Researcher: The target is the addiction module toxin RelE.

Target sequence: MREIDITEECLEFIDKQDDRVSLKFFQLIEVIGEIKIVNSNFLKKLQSTQFYELRIKAGNEYRIVIFAIDHLNFAECTKAVCLCGFQKKGTKDYKKVIKQAERILEDYQKEK

Starting binder: MEEDEDDEMDEELREIFRKVVEKKLPERIEEFKEAVKKGDERKARIYIRLVFNMYYVIFNNPKDAKYEVLKLKKSVQ

All structures and outcomes here are computed, and none has been measured.

The first candidate carries p.Glu8Gly in the binder's first helix. What happens?

Modeller: The modelled interaction is essentially unchanged, so the starting design stays. Neither glutamate nor glycine keeps a steady contact with the target here.

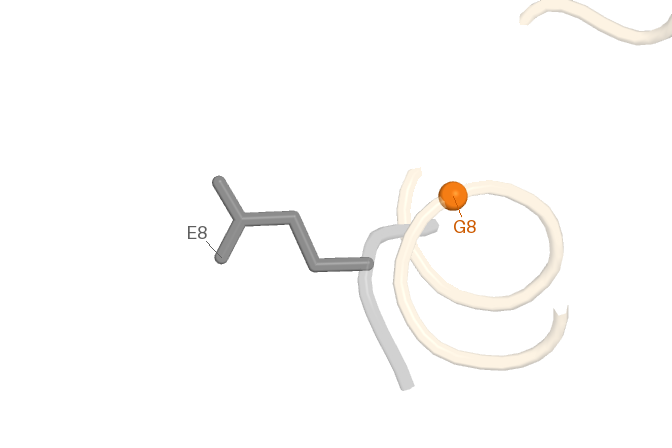
Binder p.Glu8Gly, with no target residue near enough to draw; close-ups show old side chains in gray, new ones in orange and target residues in blue. Here and below, any dashes link polar atoms that lie close in one sampled model; some don't hold up in repeat predictions, and the text doesn't count them.

Researcher: What about p.Leu13His, in the same helix?

Modeller: The modelled interface improves, making this the best design so far. Leucine lies against target Gln27, Leu28, Val31 and Phe42, and histidine keeps the last two, while binder Asn53 gains a hydrogen bond to the backbone of target Leu23. A flat ring may suit the neighboring phenylalanine, but the contacts don't clearly explain the gain.

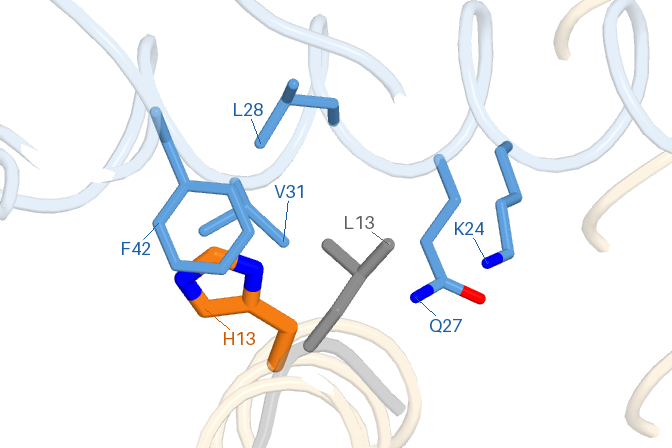
Binder p.Leu13His with target Leu28, Val31 and Phe42.

Researcher: With His13 in place, how does p.Asn53Ala in the second helix fare?

Modeller: The modelled interaction gets stronger, and Ala53 is carried forward too. Asparagine's packing and hydrogen bond with target Leu23 give way to glancing contact with Leu23, Phe26 and Gln27. A small, helix-friendly residue may fit this largely nonpolar spot better than an amide.

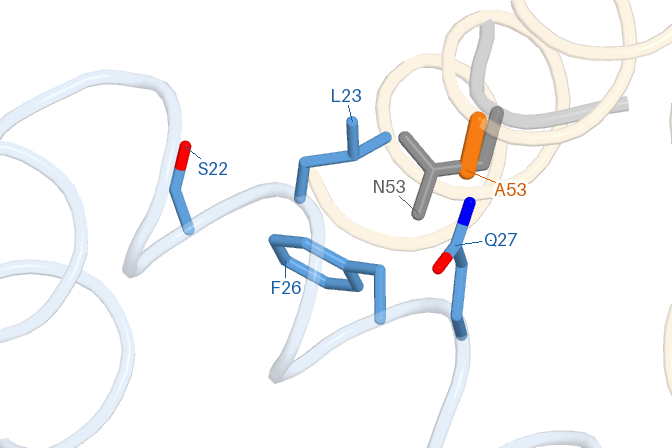
Binder p.Asn53Ala with target Leu23, Phe26 and Gln27.

Researcher: And p.Tyr56Phe, one turn along?

Modeller: The modelled interface holds level, so tyrosine stays. Both rings rest on target Leu23, which suggests the hydroxyl adds little.

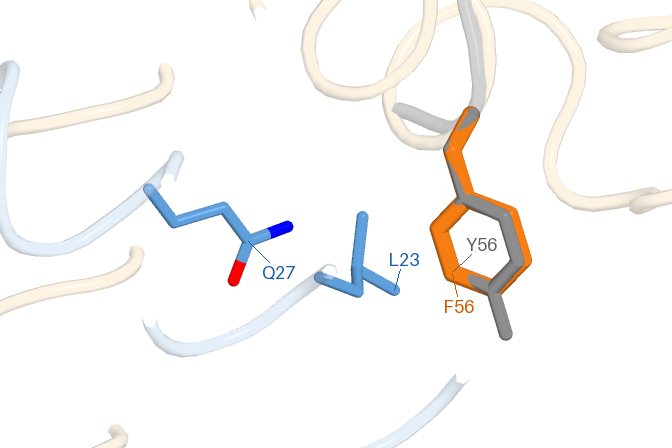
Binder p.Tyr56Phe with target Leu23 and Gln27.

Researcher: What does p.Val57Glu do next door?

Modeller: It is computed to be neutral and is not kept. Valine only grazes target Gln27, and glutamate finds no steady partner. Binder Lys24 loses its salt bridge to target Glu34 without evident cost.

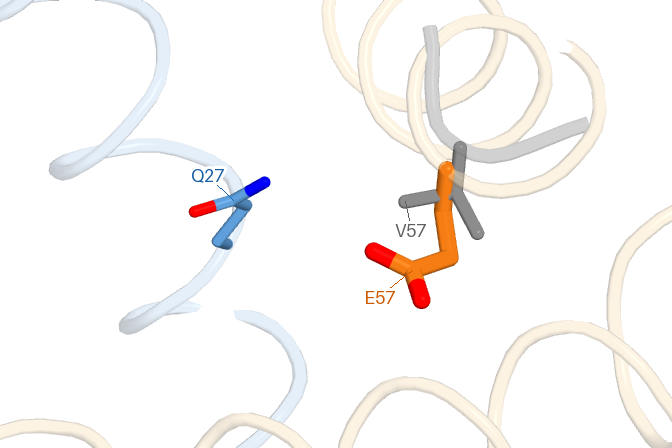
Binder p.Val57Glu with target Gln27.

Researcher: How about p.Arg42Asp, early in the second helix?

Modeller: The modelled interaction gets much weaker, so arginine stays. It forms a salt bridge with target Asp5, hydrogen-bonds to the Ile6 backbone and lies along Thr7 and Glu8. Aspartate gives all that up and puts a negative charge near Glu8, which also loses its salt bridge with binder Arg45. Repulsion and lost contacts probably both matter.

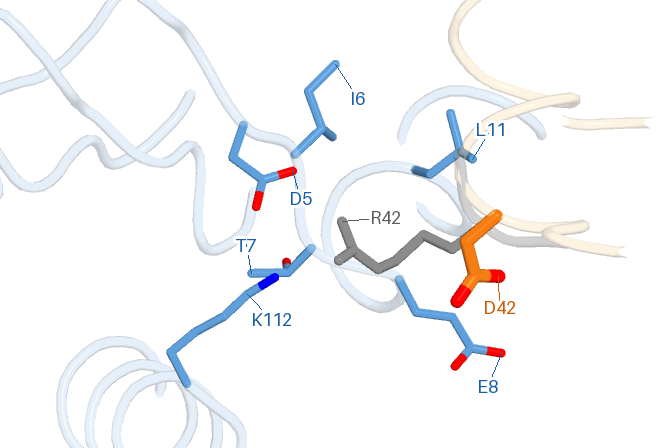
Binder p.Arg42Asp with target Asp5, Ile6, Thr7 and Glu8.

Researcher: And p.Leu50Ile, in the middle of that helix?

Modeller: There is no real change in the modelled interaction, and leucine remains. It packs against target Phe26 and Glu30, whereas isoleucine keeps only Glu30. The different branching appears to be tolerated.

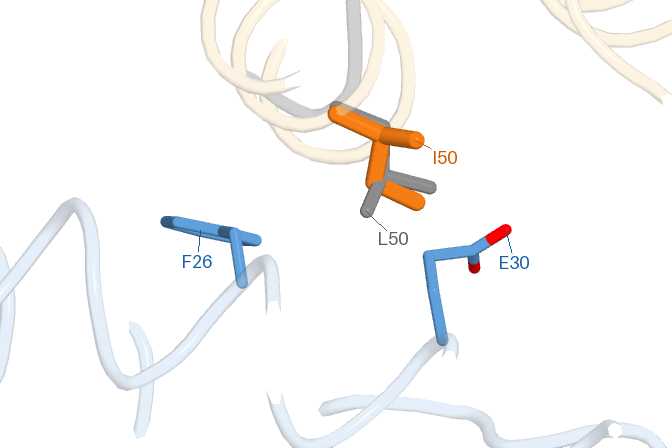
Binder p.Leu50Ile with target Phe26 and Glu30.

Researcher: Back in the first helix, what comes of p.Asp10Asn?

Modeller: The modelled interface is about the same, so the mutation is dropped. Either residue just brushes target Phe42, and the charge seems to matter little in this design.

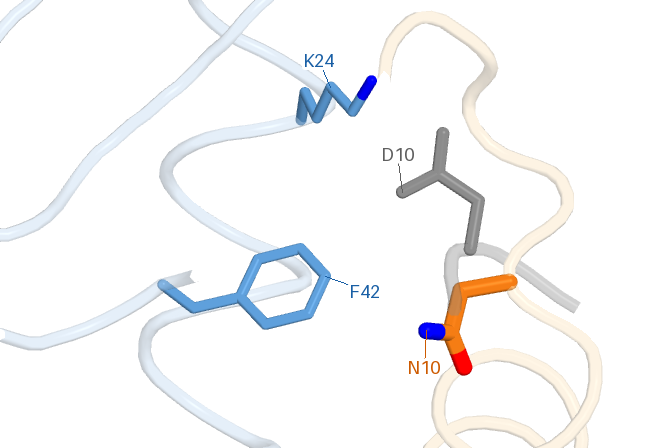
Binder p.Asp10Asn with target Lys24 and Phe42.

Researcher: What if p.Met9Ile, p.Ile16Glu, p.Arg49Asn and p.Leu70Asp come together?

Modeller: The combination is computed to be neutral, and none is kept. Ile9 packs on target Asn41 and Phe42, where methionine has no steady contact. Glu16 lies on target Val31 and Ile35, as isoleucine does. Asn49 keeps target Phe26 but gives up arginine's salt bridge to Asp15 and hydrogen bond to Ser22. Position 70, in the third helix, stays out of contact. Gains and losses may cancel.

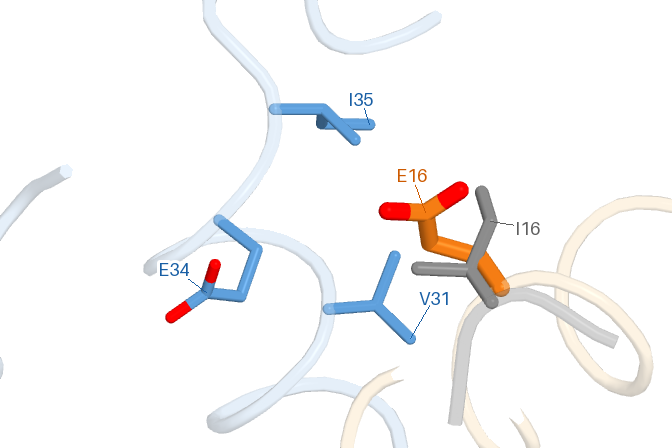
Binder p.Ile16Glu with target Val31, Glu34 and Ile35.

Researcher: And p.Glu5Ser, near the binder's N-terminus?

Modeller: It leaves the modelled interaction much as it is, and glutamate stays. Neither side chain engages the target steadily.

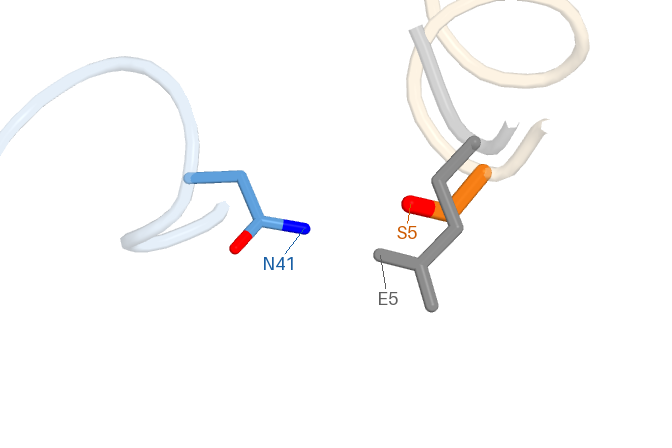
Binder p.Glu5Ser with target Asn41.

Researcher: What about p.Arg28Glu, late in the first helix?

Modeller: The modelled interface deteriorates sharply, so Arg28 is retained. Its salt bridge with target Glu30 is replaced by two nearby negative charges, the likely cause. Binder Lys24 picks up a bridge to Glu30, apparently too little to compensate, and binder Lys43 loses its bridge to target Asp5.

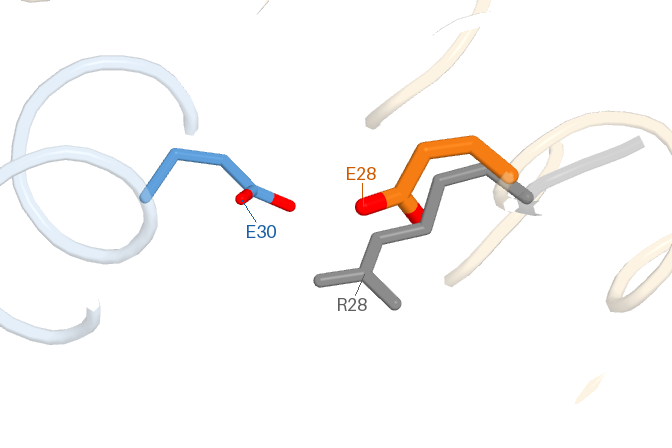
Binder p.Arg28Glu with target Glu30.

Researcher: How does p.Ile46Phe do in the second helix?

Modeller: The modelled interaction is no stronger or weaker, and isoleucine stays. It sits on target Ile6 and Leu11, while phenylalanine trades Leu11 for Ile4, Asp5 and Phe26. The site seems to accept a larger hydrophobic group without rewarding it.

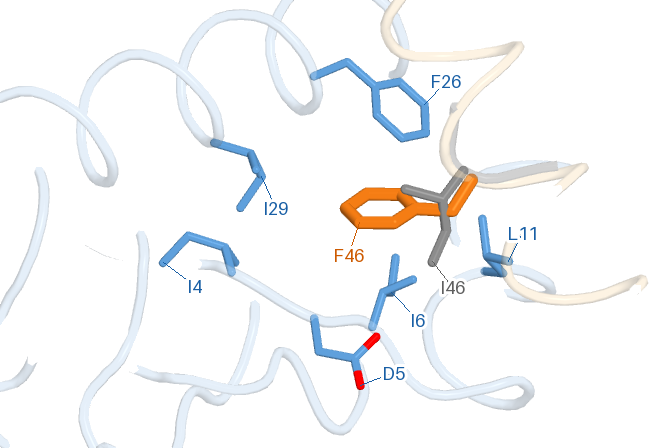
Binder p.Ile46Phe with target Ile4, Asp5, Ile6, Leu11 and Phe26.

Researcher: And p.Arg42Tyr, p.Arg49Trp, p.Met54Tyr and p.Tyr56Val together, all in that helix?

Modeller: Overall the modelled interface is unchanged, and the set is left behind. Tyr42 loses the salt bridge to target Asp5 but keeps the Ile6 backbone hydrogen bond and packs on Thr7, Glu8 and Leu11. Trp49 swaps the bridge to target Asp15 for a hydrogen bond and spreads over Asp19, Ser22, Leu23 and Phe26. Tyr54 adds a hydrogen bond to target Glu30, and Val56 still reaches Leu23. So position 42 may manage without a positive charge, though the other mutations could mask a cost.

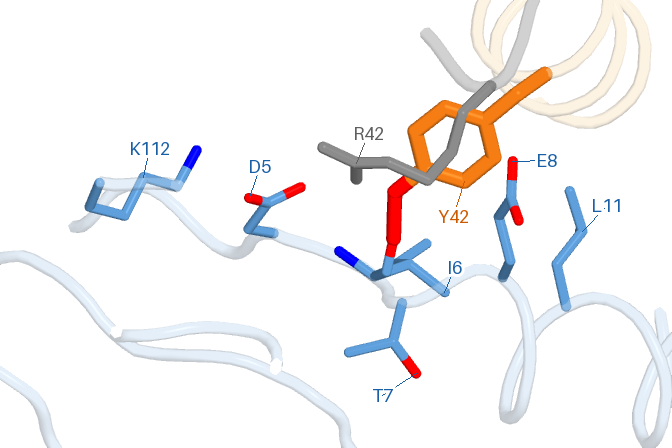
Binder p.Arg42Tyr with target Asp5, Ile6, Thr7, Glu8 and Leu11.

Researcher: What about p.Glu5Gln, p.His13Trp, p.Arg28Tyr and p.Lys43His?

Modeller: That candidate is computed to be unfavorable and is set aside. Gln5 newly touches target Lys57, and Trp13 adds target Ile32, Ile35 and Val38 to histidine's contacts. Tyr28 and His43 turn salt bridges into hydrogen bonds, with target Glu30 and Asp5 respectively, and binder Val20 and Met54 come off Glu30. A looser hold on Glu30 would fit the earlier result at position 28, but no single mutation can be blamed.

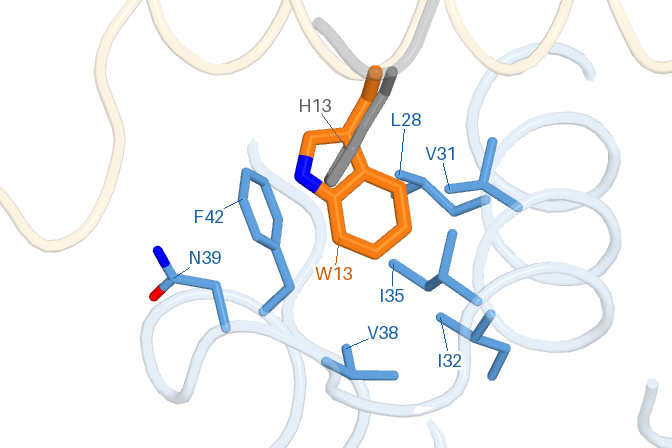
Binder p.His13Trp with target Leu28, Val31, Ile32, Ile35, Val38 and Phe42.

Researcher: And p.Asp6Phe with p.Met9Ile, p.Lys43His and p.Arg49Asn?

Modeller: The modelled interaction gets stronger, and all four join the best design so far. Aspartate touches only target Lys57, whereas Phe6 also covers Asn41 and Phe42. Ile9 gains target Asn39 and Phe42, and binder Glu3 forms a salt bridge to Lys57. As before, His43 hydrogen-bonds to target Asp5 and Asn49 keeps only Phe26, each giving up a salt bridge. Nonpolar packing around target Phe42 is a plausible source of the gain, although no candidate isolates it.

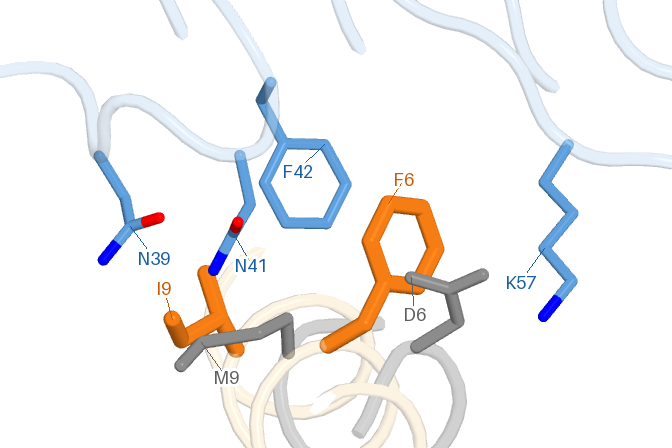
Binder p.Asp6Phe and p.Met9Ile with target Asn39, Asn41, Phe42 and Lys57.

Researcher: From there, what do p.Arg14Gly, p.Phe17Val, p.Phe52Met and p.Ala53Val do?

Modeller: The modelled interface deteriorates, so none is adopted. Position 14 skims target Gln27 either way, though glycine generally destabilizes helices. Val17 hardly reaches target Gln27 and Glu30, where phenylalanine packs, and Met52 loses the ring's contact with Leu23. Val53 sits closer against target Phe26 and Gln27 than alanine does. Losing two aromatic contacts may explain the decline, but the effects can't be separated.

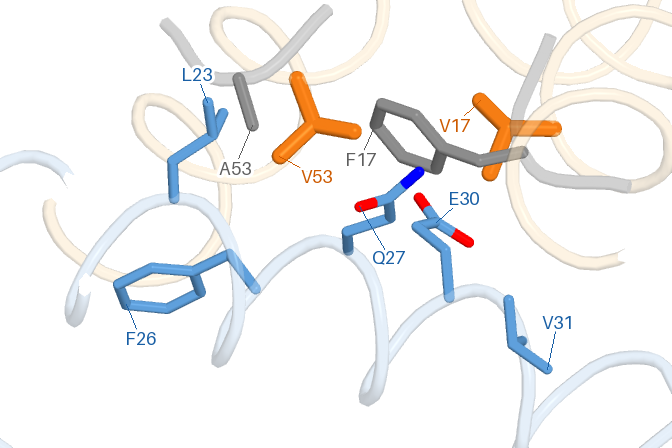
Binder p.Phe17Val and p.Ala53Val with target Leu23, Phe26, Gln27, Glu30 and Val31.

Researcher: And p.Tyr67Lys, in the third helix?

Modeller: The computed effect is negligible, and tyrosine stays. Neither residue makes steady contact with the target.

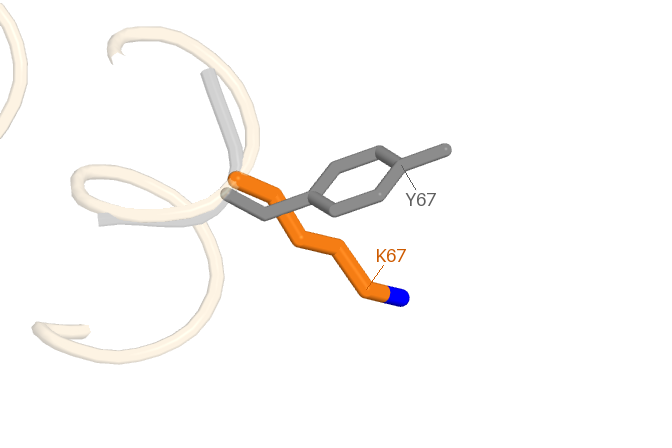
Binder p.Tyr67Lys, with no target residue near enough to draw.

Researcher: Which design comes out best overall?

Modeller: The one carrying p.Asp6Phe, p.Met9Ile, p.Leu13His, p.Lys43His, p.Arg49Asn and p.Asn53Ala. Its modelled interaction is much stronger than the starting design's, and its interface is predicted with confidence.

Final binder: MEEDEFDEIDEEHREIFRKVVEKKLPERIEEFKEAVKKGDERHARIYINLVFAMYYVIFNNPKDAKYEVLKLKKSVQ

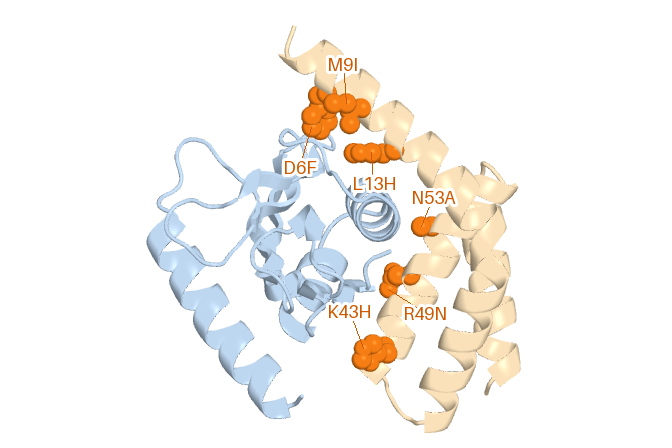
The final complex, with the target in pale blue, the binder in pale orange and side chains that differ from the start as orange spheres.

Researcher: So what does this target want from a binder?

Modeller: The predictions favor positive or hydrogen-bonding side chains facing its acidic residues: binder Arg28 at target Glu30, and binder Arg42 by target Asp5 and Glu8. Acids at those two binder positions are the clearest thing to avoid, and tyrosine looks tolerable at 42 but doubtful at 28, each judged only in combination.

They also favor close packing. In the first helix, Phe6, Ile9 and His13 gather around target Phe42, and Phe17 rests on target Gln27 and Glu30. In the second, hydrophobic residues at 46, 50, 52 and 56 cover target Ile6, Leu11, Phe26 and Leu23, with small alanine preferred over asparagine at 53. The rings at 17 and 52 seem worth keeping, though the evidence comes from a combined change. Extra contacts alone don't ensure a predicted gain, and the single mutations at peripheral binder positions 5, 8, 57 and 67 make little difference.